The target, the bacterial molybdopterin synthase catalytic subunit: MIACHNGVVRGTSRDGKPVSILEIDVDLNKVEMVINEMRSKKGIAAVEAHIFPGIRKVGEDVMLVVVAGDFRENVFKTLEETVNKLKETVVHKKEW

The starting design, a 92-residue minibinder: SNYDYAIVLRFRGVKASFDQFRSLMRSLIGSLRGVGEYLLEVDQEGETLVVTVELFEEDFNRNRDRVVRAVERDHAAIFGDVQPEVEYIRLN

Predicted complex (target, then binder):
């Protein structure tokens, strides 16, 4: 079984105003640590992540996570955990 | 799942190898660029290959036909012409 989550830039700032552009930054060392940890999970054959740093418009792809494994429960549990942990490594520098 | 809709394509009489699973997933990731936030699954249920794409309502309304066409095209490139059963499911 293989599952993929595709994440995109969301369109509102903290005060609710529309946001057209974000600057995305990422700590690649932390990303690698998360991916290596997730690869060791029960029933997991592969974990891949692609993060698209730089200047992004709202609605553009920002993070793609792919998990392959044996049972659906194991794959989805690992996919959710990977996505949540990787969101913590992404730093939004500007919202304009 | 927190998505609003699922698009489910069932390709009966298809038994995929692991390499074919990987190839289809890789191809779909490319073809689904820009359709929005989604969850994509590729799974084998007996002799039926099942592709599921979960989308928020806005993205589903905008891209439903594009998603179906992309999945059909990418599947055909690997497995040949197999007409899928297509189902649209409202989640929640």

The site centred on the target's N-terminal strand. The binder's second strand paired with it, with backbone hydrogen bonds joining binder Tyr38, Leu40 and Val42 to target Asn6, Cys4 and Ile2. The binder's first helix lay on a hydrophobic surface that included target Ile2, Cys4 and Leu64.

All structures and outcomes were computed rather than measured, with each edit assessed from a model of the complex. Each variant was compared with the parent, the best design up to that point.

## Variant 1: E41L

Binder Glu41, in the second strand, lay against target Met1 and Phe76 and formed a salt bridge with Arg72. With leucine there, the variant ranked level with the parent. Leu41 kept the packing and added target Ala3, which may have offset the lost salt bridge. The edit was not kept.

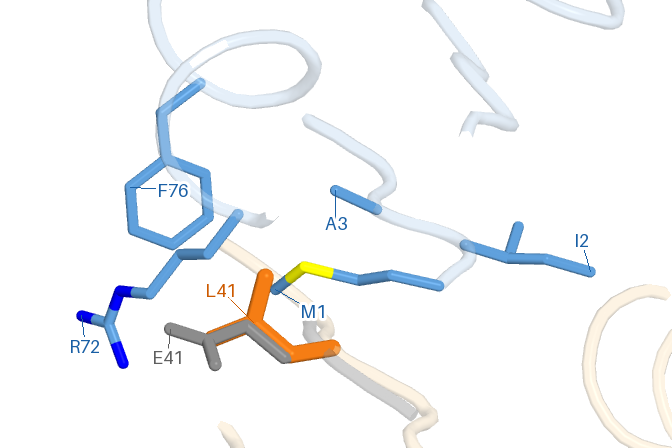
E41L is shown with the old side chain in gray, the new one in orange, and target Met1, Ile2, Ala3, Arg72 and Phe76 in blue. Each close-up shows one of several predicted models, with close polar atoms joined by dashes; the text goes by what most predictions agree on, which may be fewer bonds.

## Variant 2: D43F

Further along that strand, binder Asp43 touched target Met1. Phenylalanine left predicted affinity about the same, and the parent stayed. The ring found no partner beyond Met1, while binder Glu37 lost contact with target Val8.

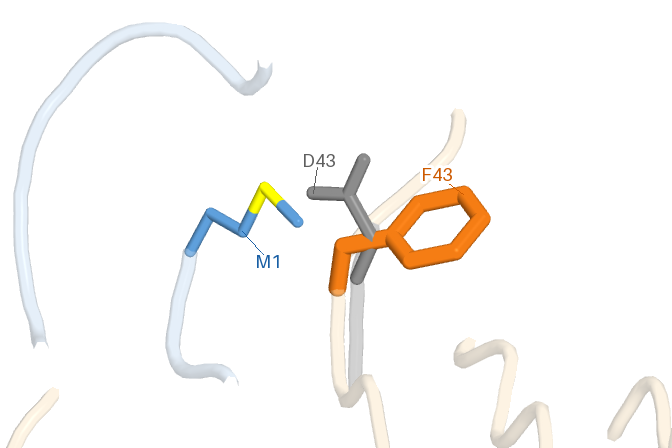
D43F is shown beside target Met1.

## Variant 3: F21I and R33Y

Binder Phe21, in the first helix, only grazed target Ile2, as the binder's loop residue Arg33 did target Asp61. The double edit made little difference to the ranking and was dropped. Both new side chains packed against those partners, and binder Phe18 gained target Ile2 and Ala68, so extra contacts did not guarantee a gain.

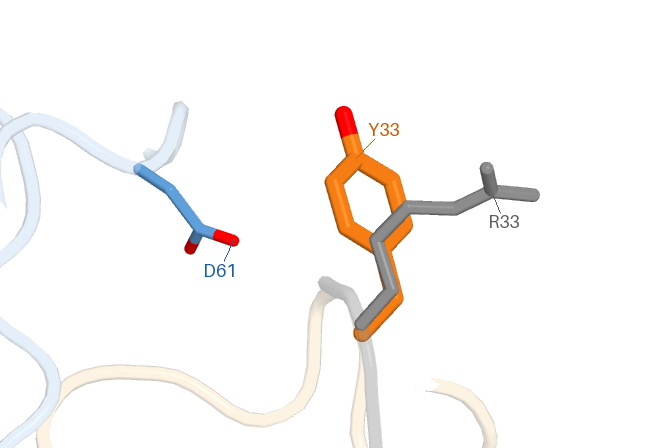
R33Y is shown with target Asp61.

## Variant 4: Y38H

Binder Tyr38 rested on target Asn6 as well as pairing with its backbone. The histidine variant ranked lower and was discarded. It could not be placed reliably on the target, so its contacts were unknown. Possibly the smaller, more polar ring supported this end of the strand pairing less well.

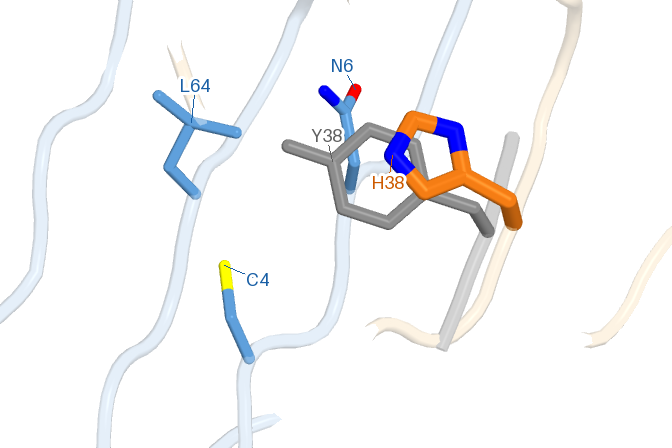
Y38H is shown near target Cys4, Asn6 and Leu64.

## Variant 5: R22W

Binder Arg22, in the first helix, made only marginal contact with target Ile2. Predicted affinity was higher with tryptophan, and this variant became the parent. Trp22 spread across target Ile2, Ala46, Glu48, Val66 and Ala68. Binder Phe18 and Phe21 also settled against target Ala68 and Ile2, respectively, and binder Arg26 formed a salt bridge with target Glu48. The small alanines probably left room for a broad ring, which suited this mostly nonpolar patch better than a charge.

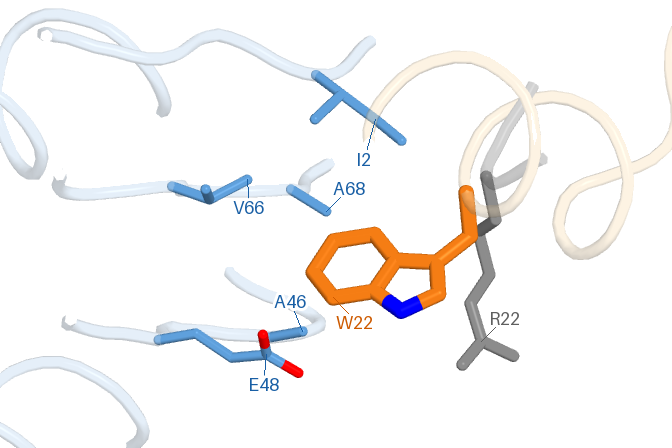
R22W is shown with target Ile2, Ala46, Glu48, Val66 and Ala68.

## Variant 6: M25I

One helical turn away, binder Met25 covered target Ile2, Ala3 and Cys4. Isoleucine ranked lower, so methionine stayed. Ile25 retained only Ile2, and binder Ile29 lost target Cys4. The shorter, branched side chain apparently lacked the reach to lie along the target strand.

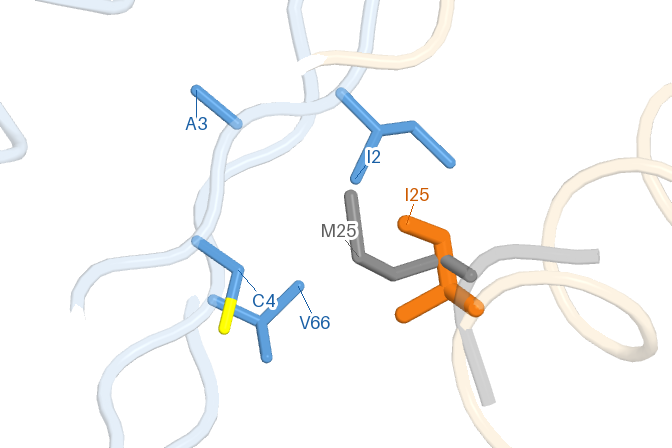
M25I is shown with target Ile2, Ala3, Cys4 and Val66.

## Variant 7: F21M

In the Trp22 parent, binder Phe21 sat against target Ile2. Replacing it with methionine gave a higher-ranking design, which became the parent. Met21 itself hardly reached Ile2, but binder Phe18 now packed there. The benefit may have been indirect, with a flexible side chain letting its neighbours settle, though the contacts did not establish this.

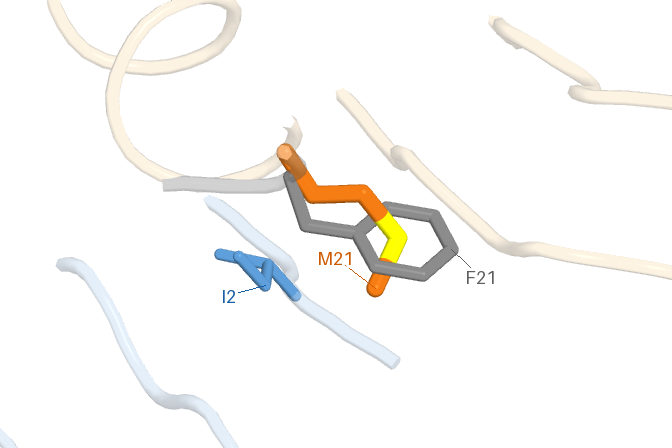
F21M is shown beside target Ile2.

## Variant 8: I29P

Binder Ile29, also in the first helix, contacted target Cys4 and Leu64. With proline, predicted affinity was lower, and the edit was rejected. Pro29 held only Leu64, although binder Met25 gained target Val66 and binder Leu40 gained packing against target Cys4. Proline cannot donate a backbone hydrogen bond, so it probably disturbed the helix.

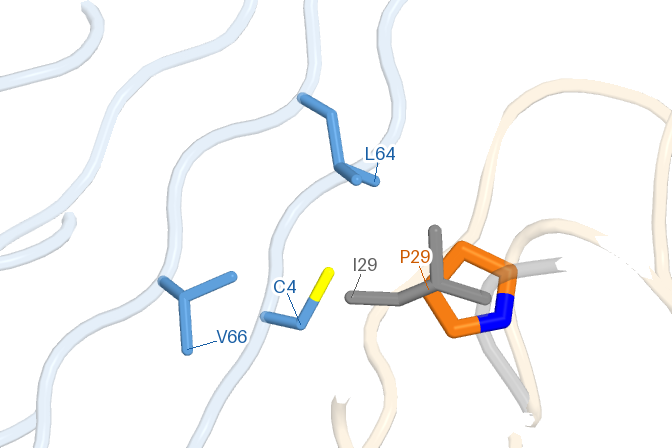
I29P is shown with target Cys4, Leu64 and Val66.

## Variant 9: R26M and E41V

Both edits replaced salt-bridging residues: binder Arg26 paired with target Glu48, and binder Glu41 with target Arg72 while touching Met1 and Phe76. The variant ranked higher, and both edits were carried forward. Met26 packed against target Val66 and Val41 kept Met1 and Phe76, while binder Leu39 drew away from Phe76. Methionine may have extended the helix's hydrophobic face, and valine generally suits strands, but neither edit was tested alone.

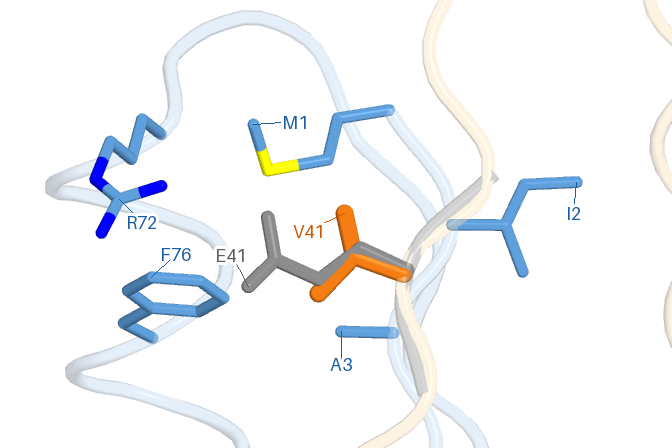
E41V is shown with target Met1, Ile2, Ala3, Arg72 and Phe76.

## Variant 10: G36L

Binder Gly36, in the loop before the second strand, hydrogen-bonded through its backbone to target Asn6. Predicted affinity was far lower with leucine, so glycine remained. Leu36 kept that bond and touched target Gly59, but binder Tyr3 and Glu37 both lost target His5. The loop may have needed a backbone shape or a close fit that glycine allowed and leucine did not.

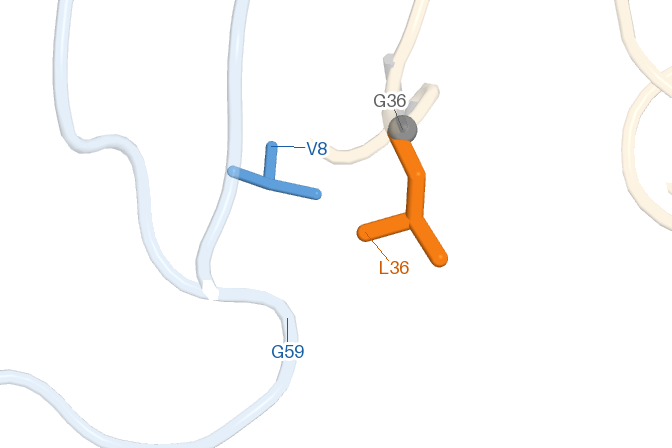
G36L is shown near target Val8 and Gly59.

## Variant 11: L39D

From the second strand, binder Leu39 lightly brushed target Ala3, Cys4, Phe76 and Leu79. Aspartate ranked about equally and was not adopted. Asp39 hydrogen-bonded to target His5 and binder Phe18 gained target Ala45, while binder Ile29 lost target Cys4. These changes may have cancelled out.

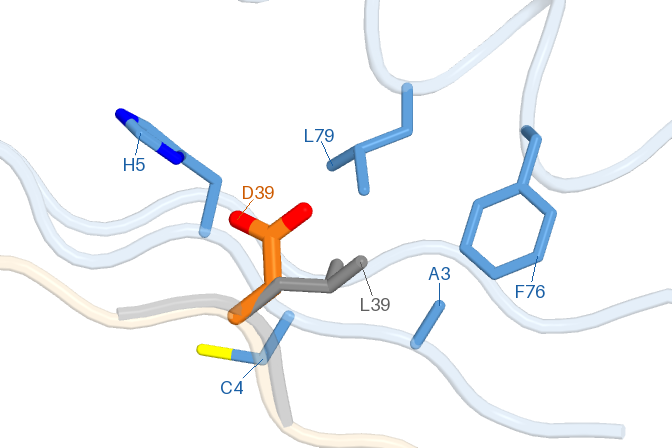
L39D is shown with target Ala3, Cys4, His5, Phe76 and Leu79.

## Variant 12: D43M

Binder Asp43 still lay against target Met1. Predicted affinity hardly moved with methionine, and the parent stood. Like phenylalanine earlier, Met43 touched only Met1, suggesting that a hydrophobic side chain had little more to bury here.

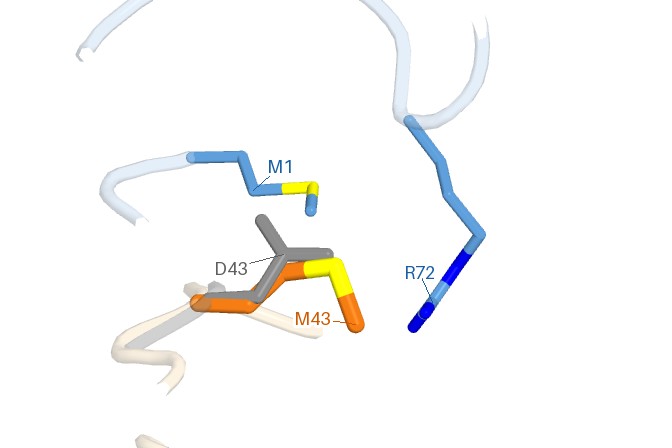
D43M is shown with target Met1 and Arg72.

## Variant 13: Y3F

Binder Tyr3, in the N-terminal loop, hydrogen-bonded to target His5. Removing its hydroxyl left the ranking essentially unchanged, and tyrosine was retained. Phe3 scarcely met His5, but binder Glu37 formed a hydrogen bond to it, perhaps compensating.

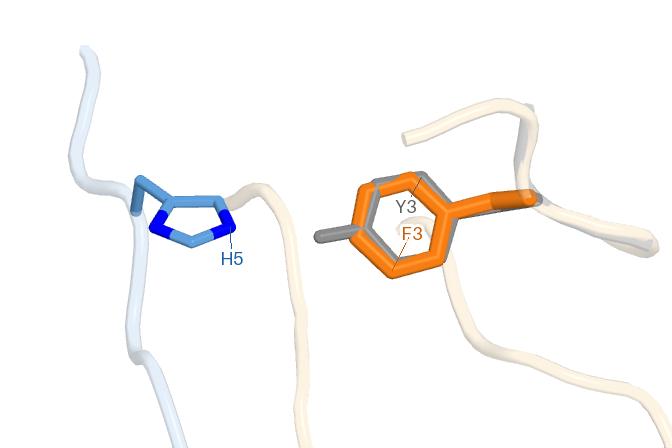
Y3F is shown beside target His5.

## Variant 14: G34N and L40W

The binder's loop residue Gly34 skimmed target Asp61, and binder Leu40 paired with the backbone of target Cys4. The variant ranked alongside the parent, and neither edit was kept. Asn34 touched target Glu60 and hydrogen-bonded with Asp61, while Trp40 simply preserved the pairing. Losses elsewhere may have balanced the gains: binder Phe18 left target Ile2, binder Glu37 left target Val8, and binder Tyr38 traded its strand pairing with target Asn6 for other hydrogen bonds to His5 and Asn6.

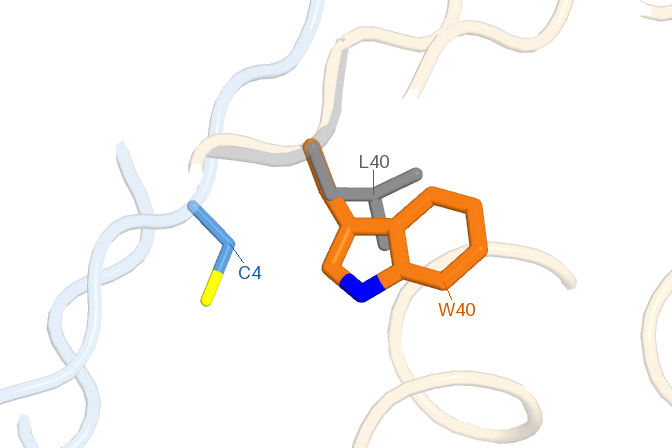
L40W is shown beside target Cys4.

## Variant 15: F18L and V42I

Binder Phe18, in the first helix, contacted target Ile2 and Ala68, and binder Val42 paired with the Ile2 backbone. Predicted affinity was similar after both edits, so the parent remained. Leu18 kept only Ile2, and binder Ile29 lost target Cys4, but binder Met21 gained Ile2, possibly making up the difference. Ile42 preserved the backbone bond.

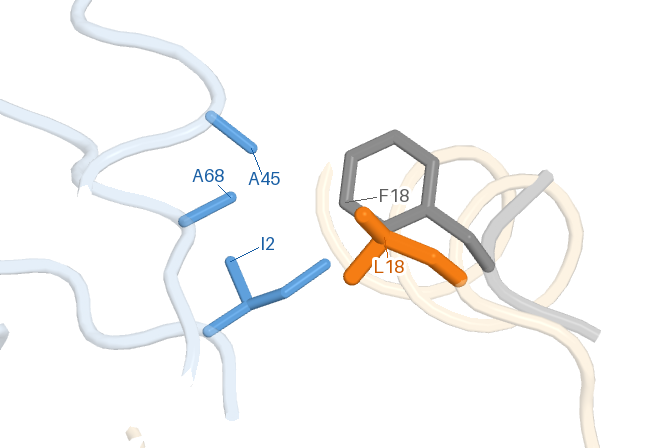
F18L is shown with target Ile2, Ala45 and Ala68.

## Variant 16: Y88F

Binder Tyr88, in the fourth strand, had no consistent contact with the target. Phenylalanine ranked much the same and was not retained. It had no steady contact either, the likely reason the hydroxyl mattered little.

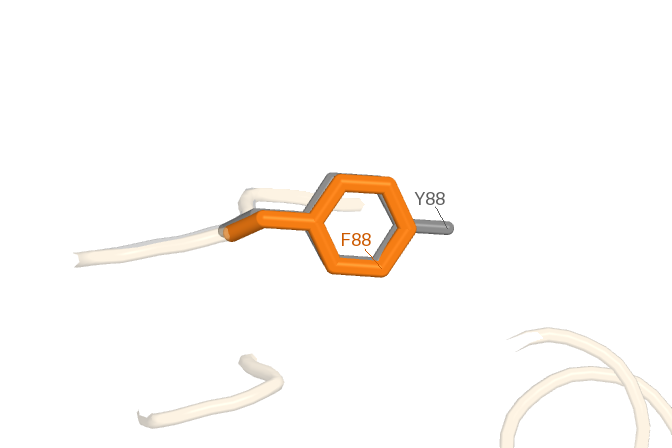
Y88F is shown with no target residue close enough to draw.

## What the predictions favored

The best design was variant 9, which carried F21M, R22W, R26M and E41V: SNYDYAIVLRFRGVKASFDQMWSLMMSLIGSLRGVGEYLLVVDQEGETLVVTVELFEEDFNRNRDRVVRAVERDHAAIFGDVQPEVEYIRLN

It ranked far higher than the starting design, and its interface was predicted with confidence. In this model, the binder's unedited Arg33 also lay against target Phe52 and formed a salt bridge with Asp61.

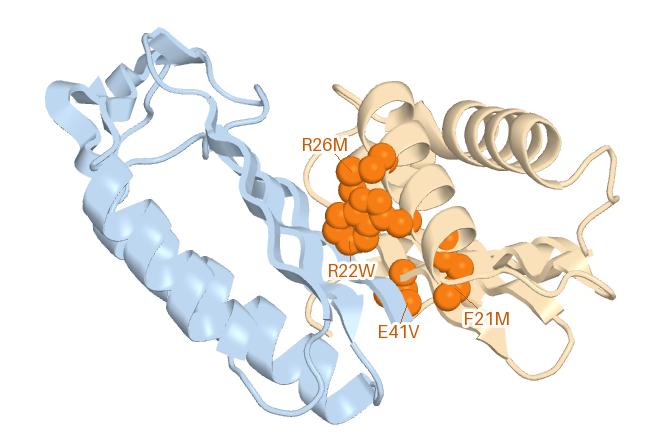
The final complex is shown with the target in pale blue, the binder in pale orange, and side chains that differ from the start as orange spheres.

The predictions favored a binder that paired with the target's first strand through positions 38, 40 and 42 and covered the adjoining sheet with a hydrophobic helix face. On that helix they preferred a broad aromatic ring at 22, a long unbranched side chain at 25, flexible methionine at 21 and isoleucine at 29. Nonpolar residues at binder positions 26 and 41, taken together, outranked two salt bridges.

The edits tried at binder positions 3, 39, 43 and 88 made little difference. The choices to avoid were isoleucine at 25, proline at 29, histidine in place of Tyr38 and, above all, a bulky leucine in place of Gly36.